Designing a minibinder for an HD-GYP domain-containing protein

The binder covers a patch of helices and loops on an HD-GYP domain-containing protein from Acetobacterium wieringae, where aromatic and other nonpolar side chains lie among charged ones. All structures and binding effects here are computed, not measured.

Target sequence: MYRKKLLEYKSFHSAVMASIKTTLFEKSNETEAHAERMADLAKQLGRVLGLDQEELVALELVATLHDIGKISIDSKLLKKNTPLTEAEWAEIKKHPEVGYRIAQTVPELRKIAEYILCHHERWDGNGYPQGLKGVEIPLLARILAIVDAYDAMTQNRSYRPAMAEREAIAELQRHAGSQFDPDLVMVFIHEVIEKNSNIVESSADA

Starting binder, 67 residues: MKIEELLKKLIKYADPGSEGNEQLQILLEKYAKGEISKEEAEKSIIYIVEFQGNKKIKEILEKYLKQ

Computed backbone of the complex, before any changes:
Amino acid sequence: MYRKKLLEYKSFHSAVMASIKTTLFEKSNETEAHAERMADLAKQLGRVLGLDQEELVALELVATLHDIGKISIDSKLLKKNTPLTEAEWAEIKKHPEVGYRIAQTVPELRKIAEYILCHHERWDGNGYPQGLKGVEIPLLARILAIVDAYDAMTQNRSYRPAMAEREAIAELQRHAGSQFDPDLVMVFIHEVIEKNSNIVESSADA
Amino acid sequence: MKIEELLKKLIKYADPGSEGNEQLQILLEKYAKGEISKEEAEKSIIYIVEFQGNKKIKEILEKYLKQ
């Protein structure tokens, strides 16, 4: 009896979480494929850094849901292909804080709320919303920033074709120490990007 | 420096993969097609540069505005 009620409770929470994800992806033009690639790359980096299983689960959740605060933004604004006004930029800039508040109210998301809040912080302290600098930025948020930029560079976009891997690596290196944690960039390049390329080369040799 | 040259330079140095970089590329396309004015483009550039917090593109914009 009580075990069935517990399973029904967990099933209800899973359905709510799925609904949140669906709503976010439909509003923002963000795709499940993008979220899956980000989660995969972020977990690869996390494993190299020695993150435990709870941290890897958190990393997958934040890779999927970091933009959850955009649920509160008009879909027309998020899908706009014309220049944004000052008011529209200010509205978009709020999404880390809105996402933080949403995550704080959902038990399954409370553990990632801080990473949602910080995912637009910059290593040099010129990011938002708090202006955190360096290691003041949570590790999972620093990981997410690198992986998100890499995925965005290496996928086709309506305004630009995908960058080659070498070009994307050069961009990560150029922004190491300003936008990105420079040590994490080096680890990501050598232990994730280049290791994935070497696996493909080894398979071709077979 | 002309506004098209400014936009190309900002795109080069803006945070890669960011919403701001995307908006700069949209601005360049729209301006080149005559769909927005120089004044509209300059206003949008200022907002994008302030939003991103990237020191390099802030310096580039400041030099442009001084000319």
């Amino acid at each position: 009896m009580y075990r069935k009620k517990l399973l029904e409770y967990k099933s209800f929470h899973s359905a709510v979480m799925a609904s949140i994800k669906t709503t976010l992806f439909e509003k923002s033009n963000e795709t499940e494929a993008h979220a899956e690639r980000m989660a995969d790359l972020a977990k690869q980096l996390g494993r190299v850094l020695g993150l435990d299983q709870e941290e890897l689960v958190a990393l997958e959740l934040v890779a999927t849901l970091h933009d959850i605060g955009k649920i509160s933004i008009d879909s027309k604004l998020l899908k706009k292909n014309t220049p944004l006004t000052e008011a529209e930029w200010a509205e978009i800039k709020k999404h880390p804080e809105v996402g933080y508040r949403i995550a704080q109210t959902v038990p399954e998301l409370r553990k990632i709320a801080e990473y949602i809040l910080c995912h637009h912080e910059r290593w040099d302290g010129n990011g938002y919303p708090q202006g955190l600098k360096g290691v003041e930025i949570p590790l999972l948020a620093r990981i997410l920033a690198i992986v998100d930029a890499y995925d965005a560079m290496t996928q086709n976009r309506s305004y630009r074709p995908a960058m080659a891997e070498r070009e994307a690596i050069a961009e990560l290196q150029r922004h190491a120490g300003s936008q990105f944690d420079p040590d994490l960039v080096m680890v990501f390049i050598h232990e994730v990007i280049e290791k994935n390329s070497n696996i493909v080369e080894s398979s071709a040799d077979a | 420096m002309k506004i098209e040259e400014l936009l190309k330079k900002l795109i080069k140095y803006a945070d890669p993969g960011s919403e701001g970089n995307e908006q700069l590329q949209i601005l360049l396309e729209k301006y080149a097609k005559g769909e927005i004015s120089k004044e509209e483009a300059e206003k949008s550039i200022i907002y994008i540069v302030e939003f991103q917090g990237n020191k390099k593109i802030k310096e580039i914009l400041e030099k442009y505005l001084k000319q």

Each variant is made from and compared with the reference, the best design so far.

1. Problem: Is S44R, in binder helix 3, predicted to strengthen, weaken or preserve binding? Solution: Weaken it. Serine only grazes target Pro83 and Leu84, whereas arginine hydrogen-bonds to both backbones and rests against Pro83 and Thr85. However, binder Ile36 loses target Pro83 and binder Tyr47 loses target Thr85, which may outweigh the new bonds.

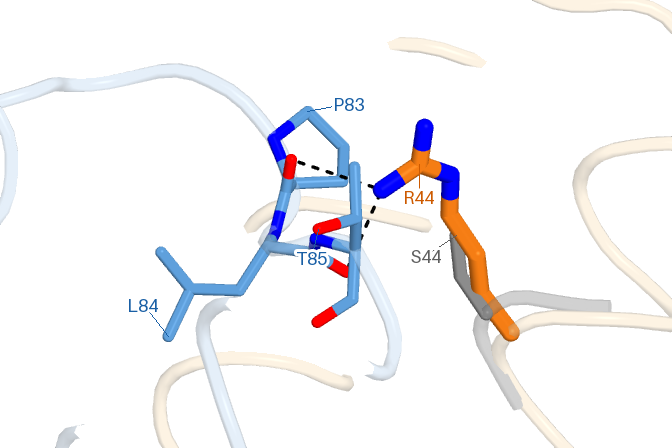
S44R beside target Pro83, Leu84 and Thr85, with the old side chain gray, the new one orange and target residues blue. Here and below, any dashes link polar atoms that lie close in one sampled model; some don't hold up in repeat predictions, and the text doesn't count them.

2. Problem: Is the modelled effect of F51E, in helix 3, enhancing, neutral or detrimental to affinity? Solution: Detrimental. Phenylalanine lies against target Trp89, Lys93 and Tyr128, while glutamate makes only a salt bridge to Lys93. A charge pair seems a poor substitute for an aromatic ring here.

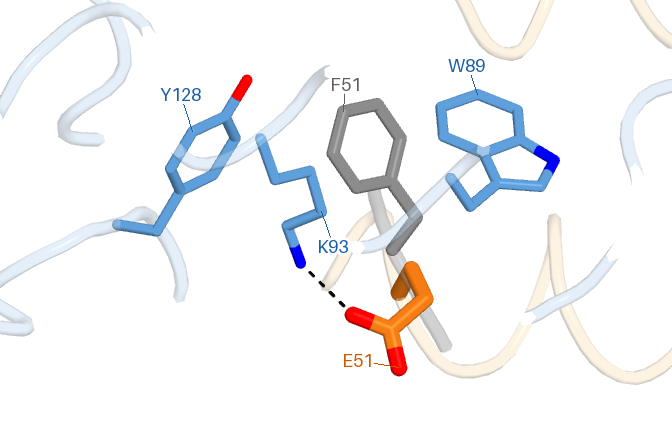
F51E with target Trp89, Lys93 and Tyr128.

3. Problem: Should the P16L, Q23M, Q52N variant bind worse than the reference? Solution: Yes, far worse, by prediction. In the reference, binder loop residue Pro16 nestles against target Met153, Glu171, His175 and Phe180. Binder Gln23, in helix 2, hydrogen-bonds to the target's Leu84 backbone, and binder loop residue Gln52 makes little contact. The variant cannot be placed reliably, and no single mutation can be blamed.

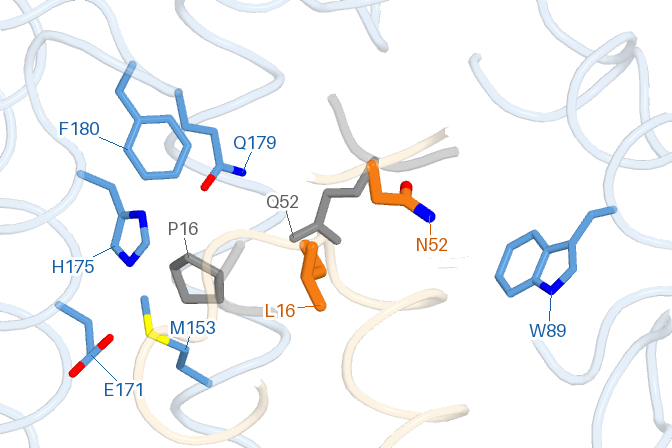
P16L and Q52N overlaid on the earlier pose, with target residues including Met153, His175 and Phe180.

4. Problem: Does Y47Q, in helix 3, strengthen, weaken or preserve binding? Solution: Weakens it, by this estimate. Tyrosine covers target Thr85 and Glu86 and hydrogen-bonds to the latter. Glutamine keeps only the packing against Glu86, suggesting that a broad ring suits this spot.

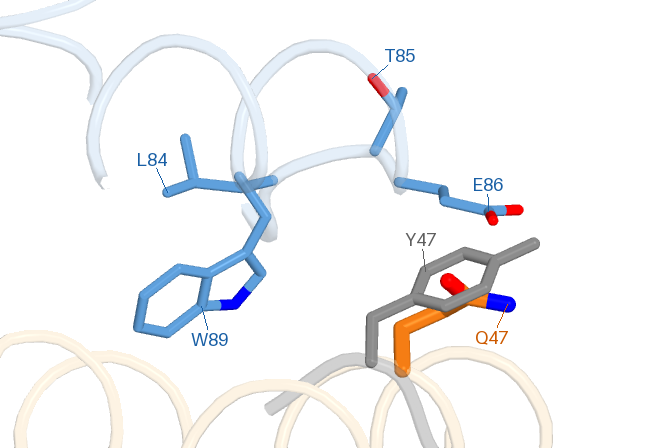
Y47Q with target Leu84, Thr85, Glu86 and Trp89.

5. Problem: How would you classify the effect of F51Y on predicted affinity? Solution: Neutral, so the reference stands. Tyrosine retains target Lys93 but gives up Trp89 and Tyr128. Glutamate loses those contacts too, so its penalty may come from its charge or its lack of a ring.

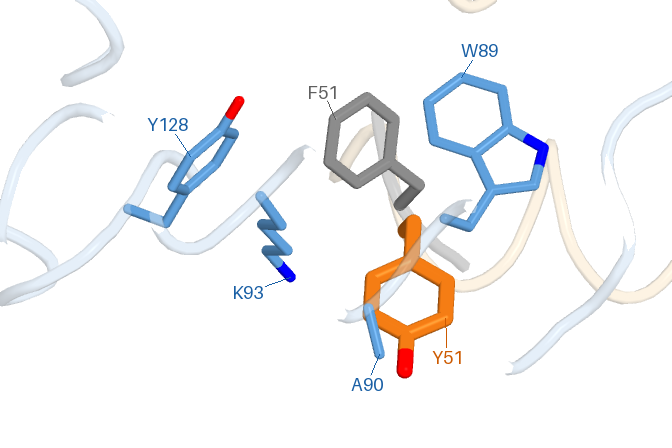
F51Y with target Trp89, Ala90, Lys93 and Tyr128.

6. Problem: Should I48V, in helix 3, bind worse than the reference? Solution: No, it is predicted to bind better and becomes the reference. Both side chains touch target Trp89. Binder Gln23 gains a hydrogen bond to the target's Thr82 backbone, although binder Glu50 now approaches the like-charged target Glu86. The smaller valine may let the helices settle more snugly.

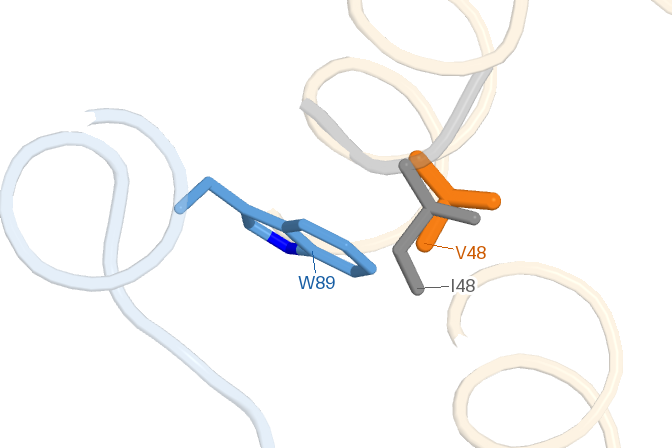
I48V with target Trp89.

7. Problem: What is your estimate for A14L, in a binder loop: stronger, weaker or unchanged binding? Solution: Much weaker, as modelled. Both residues merely brush target His175, so their own contacts do not explain it. Elsewhere, the backbone of binder Gly53 loses its hydrogen bond to target Arg122, hinting that extra bulk shifts the binder.

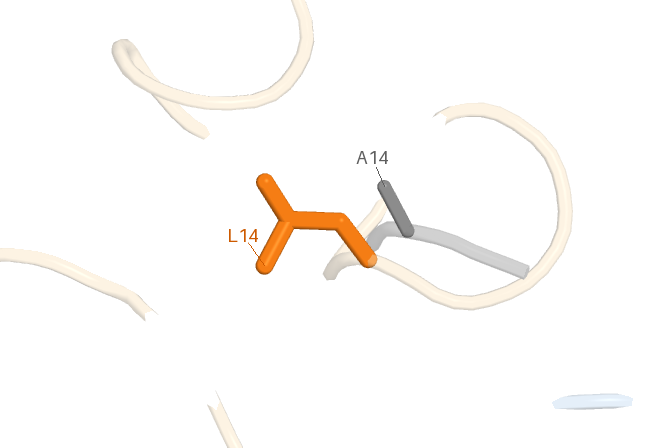
A14L, with no target residue near enough to draw.

8. Problem: Are E22V, F51Y and G53Y together enhancing, neutral or detrimental? Solution: Strongly detrimental to predicted affinity. Valine in helix 2 keeps glutamate's contact with target Tyr159. Binder Tyr51 holds target Trp89 but loses Ala90 and Lys93. In the loop, binder Tyr53 trades glycine's bond to target Arg122 for packing against Asn126, Gly127 and Tyr128. F51Y alone is neutral on an earlier reference, which casts suspicion on the other two without isolating either.

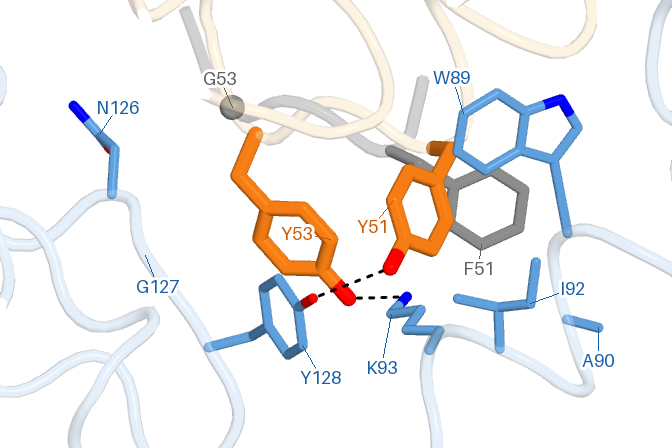
F51Y and G53Y with target residues including Trp89, Lys93, Asn126 and Tyr128.

9. Problem: Would you expect K12E, L27Q and N54Q together to bind worse than the reference? Solution: Yes, the prediction is far worse. Binder Glu12 in helix 1 gains a backbone hydrogen bond to target Arg174, and binder loop residue Gln54 leans on target Arg122, both replacing marginal contacts. In helix 2, glutamine touches target Pro83 as leucine does. However, binder Gln23 loses its bonds to the target's Thr82 and Leu84 backbones, a plausible cost of the combination.

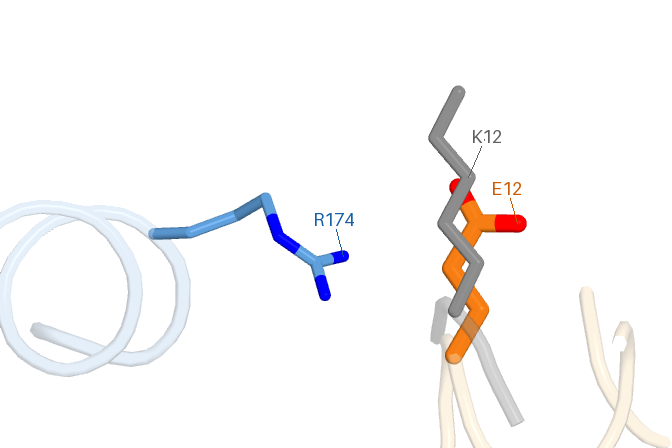
K12E with target Arg174.

10. Problem: Does G20N, in helix 2, strengthen, weaken or preserve binding? Solution: Weakens it, by this calculation. Glycine hardly reaches target Trp89. Asparagine presses against it, while binder Gln23 loses its bond to target Thr82. A side chain here may wedge the surfaces apart.

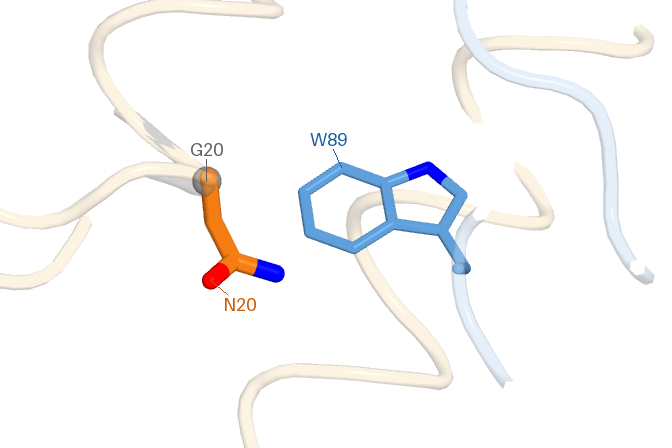
G20N with target Trp89.

11. Problem: How would you classify Q25H, in helix 2? Solution: It enhances computed affinity and is carried forward. Glutamine contacts target Tyr159 and Arg160, histidine only Tyr159. Ring against ring may be the better fit, though the contacts alone do not explain the gain.

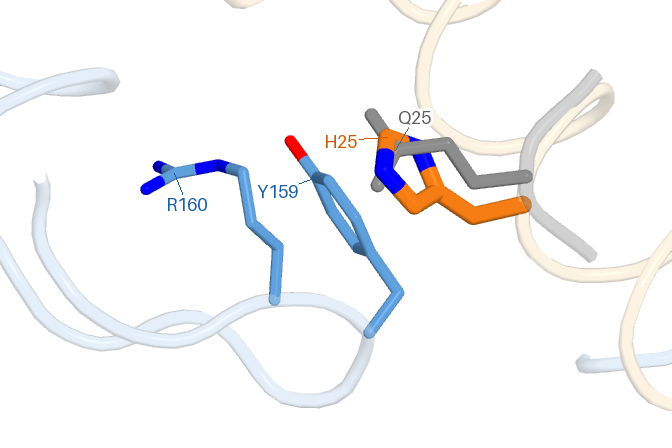
Q25H with target Tyr159 and Arg160.

12. Problem: Should the Q23E, H25Q, S44E variant bind worse than the reference? Solution: Yes, far worse in the model, with no dependable bound arrangement. Unlike binder Gln23, a charged glutamate side chain cannot donate hydrogen bonds to the backbone of target Thr82 and Leu84. The variant also undoes the histidine beside target Tyr159 and adds an acid where serine skims target Pro83 and Leu84. Any of these could contribute.

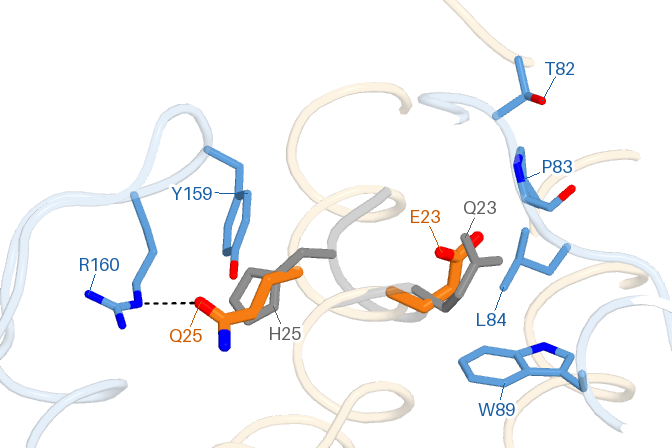
Q23E and H25Q with target residues including Thr82, Leu84 and Tyr159.

13. Problem: Is A14Y likely to strengthen, weaken or preserve binding? Solution: Weaken it, by this estimate. Tyrosine, like alanine, scarcely meets target His175, and binder Gly53 again loses its bond to target Arg122. As with leucine, bulk in this loop seems to act indirectly.

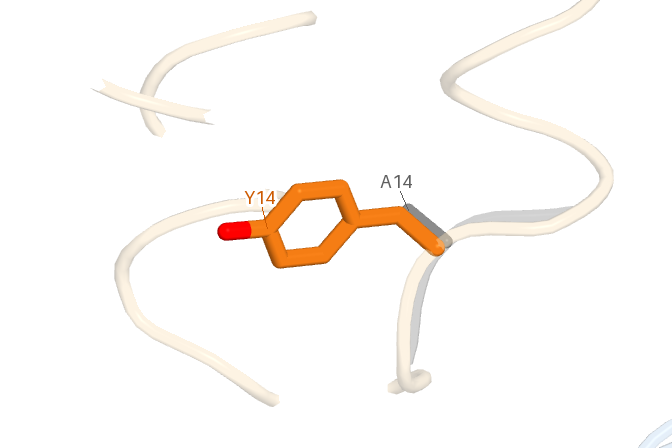
A14Y, with no target residue close enough to show.

14. Problem: Is E50K, in helix 3, enhancing, neutral or detrimental? Solution: Neutral for predicted affinity, so glutamate stays. Lysine turns a like-charge approach to target Glu86 into a salt bridge. The contacts suggest a gain that does not appear, perhaps because water screens these charges.

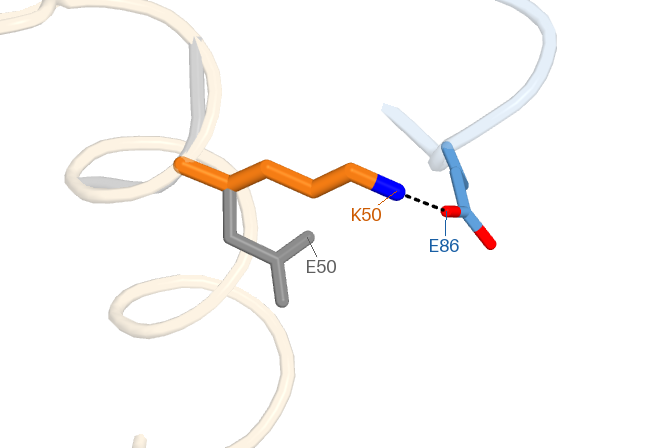
E50K with target Glu86.

15. Problem: Should the N21L, S44Y, Y47W variant bind worse than the reference? Solution: No, it is expected to bind better, and all three mutations are kept. In helix 2, leucine gives up asparagine's faint touch on target Tyr159. Binder Tyr44 lies against target Pro83 and Leu84, which serine hardly reaches. Binder Trp47 keeps target Thr85 and Glu86 but loses Trp89. Binder Pro16 also gains contact with target Ala149 and Gln179, including a backbone hydrogen bond to the latter. Fuller coverage of the target loop may help, but the credit belongs to the set.

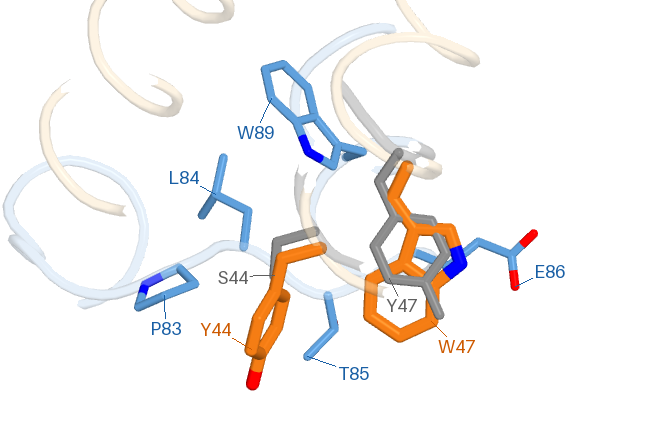
Y47W and S44Y with target Pro83, Leu84, Thr85, Glu86 and Trp89.

16. Problem: Do A14N, Y44M and E50N together strengthen, weaken or preserve binding? Solution: They greatly weaken it, as computed. Binder Asn14 remains marginal to target His175, binder Met44 keeps target Pro83 but loses Leu84, and binder Asn50 leaves target Glu86 without finding a steady partner. Hydrogen bonds from binder Gln23 to target Thr82 and from binder Gly53 to target Arg122 also vanish. These losses may explain the drop, but cannot be assigned to one mutation.

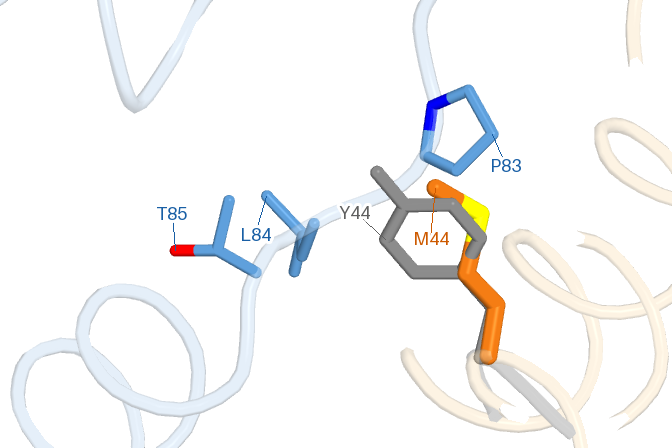
Y44M with target Pro83, Leu84 and Thr85.

The best design is variant 15, which carries N21L, Q25H, S44Y, Y47W and I48V. Its interface is confidently modelled, and it is predicted to bind far better than the start.

Final binder: MKIEELLKKLIKYADPGSEGLEQLHILLEKYAKGEISKEEAEKYIIWVVEFQGNKKIKEILEKYLKQ

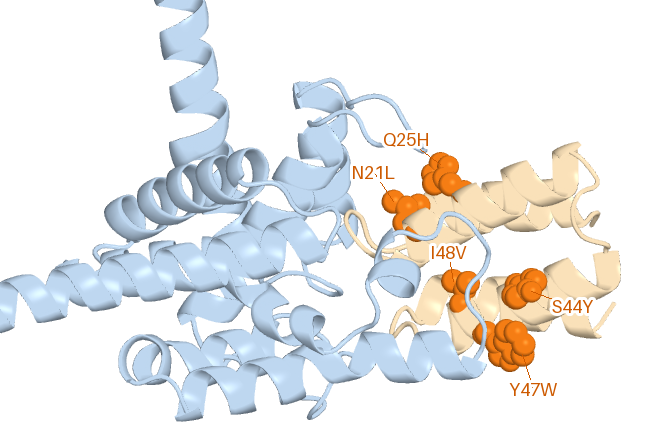
The final complex, with the target pale blue, the binder pale orange and side chains changed from the start as orange spheres.

The predictions favor a binder that embraces the target from Thr82 to Lys93. Binder Gln23 supplies an amide for the Thr82 and Leu84 backbones, while binder Ile26 and Leu27 give nonpolar cover to target Pro83. In helix 3, the favored residues are valine at 48, against target Trp89, and aromatics at 47 and 51. Tyrosine at 44 has support only in combination. Farther out, the best design sets binder His25 against target Tyr159 and binder Pro16 against target Met153 and Phe180. It also keeps salt bridges, untested by mutation, from binder Asp15 and Glu19 to target Arg122 and Lys70, respectively.

The predictions disfavor larger residues at binder positions 14 and 20, arginine at 44, glutamine at 47 and glutamate at 51. They also argue against new contacts that come at the expense of the hydrogen bonds made by binder Gln23 and Gly53.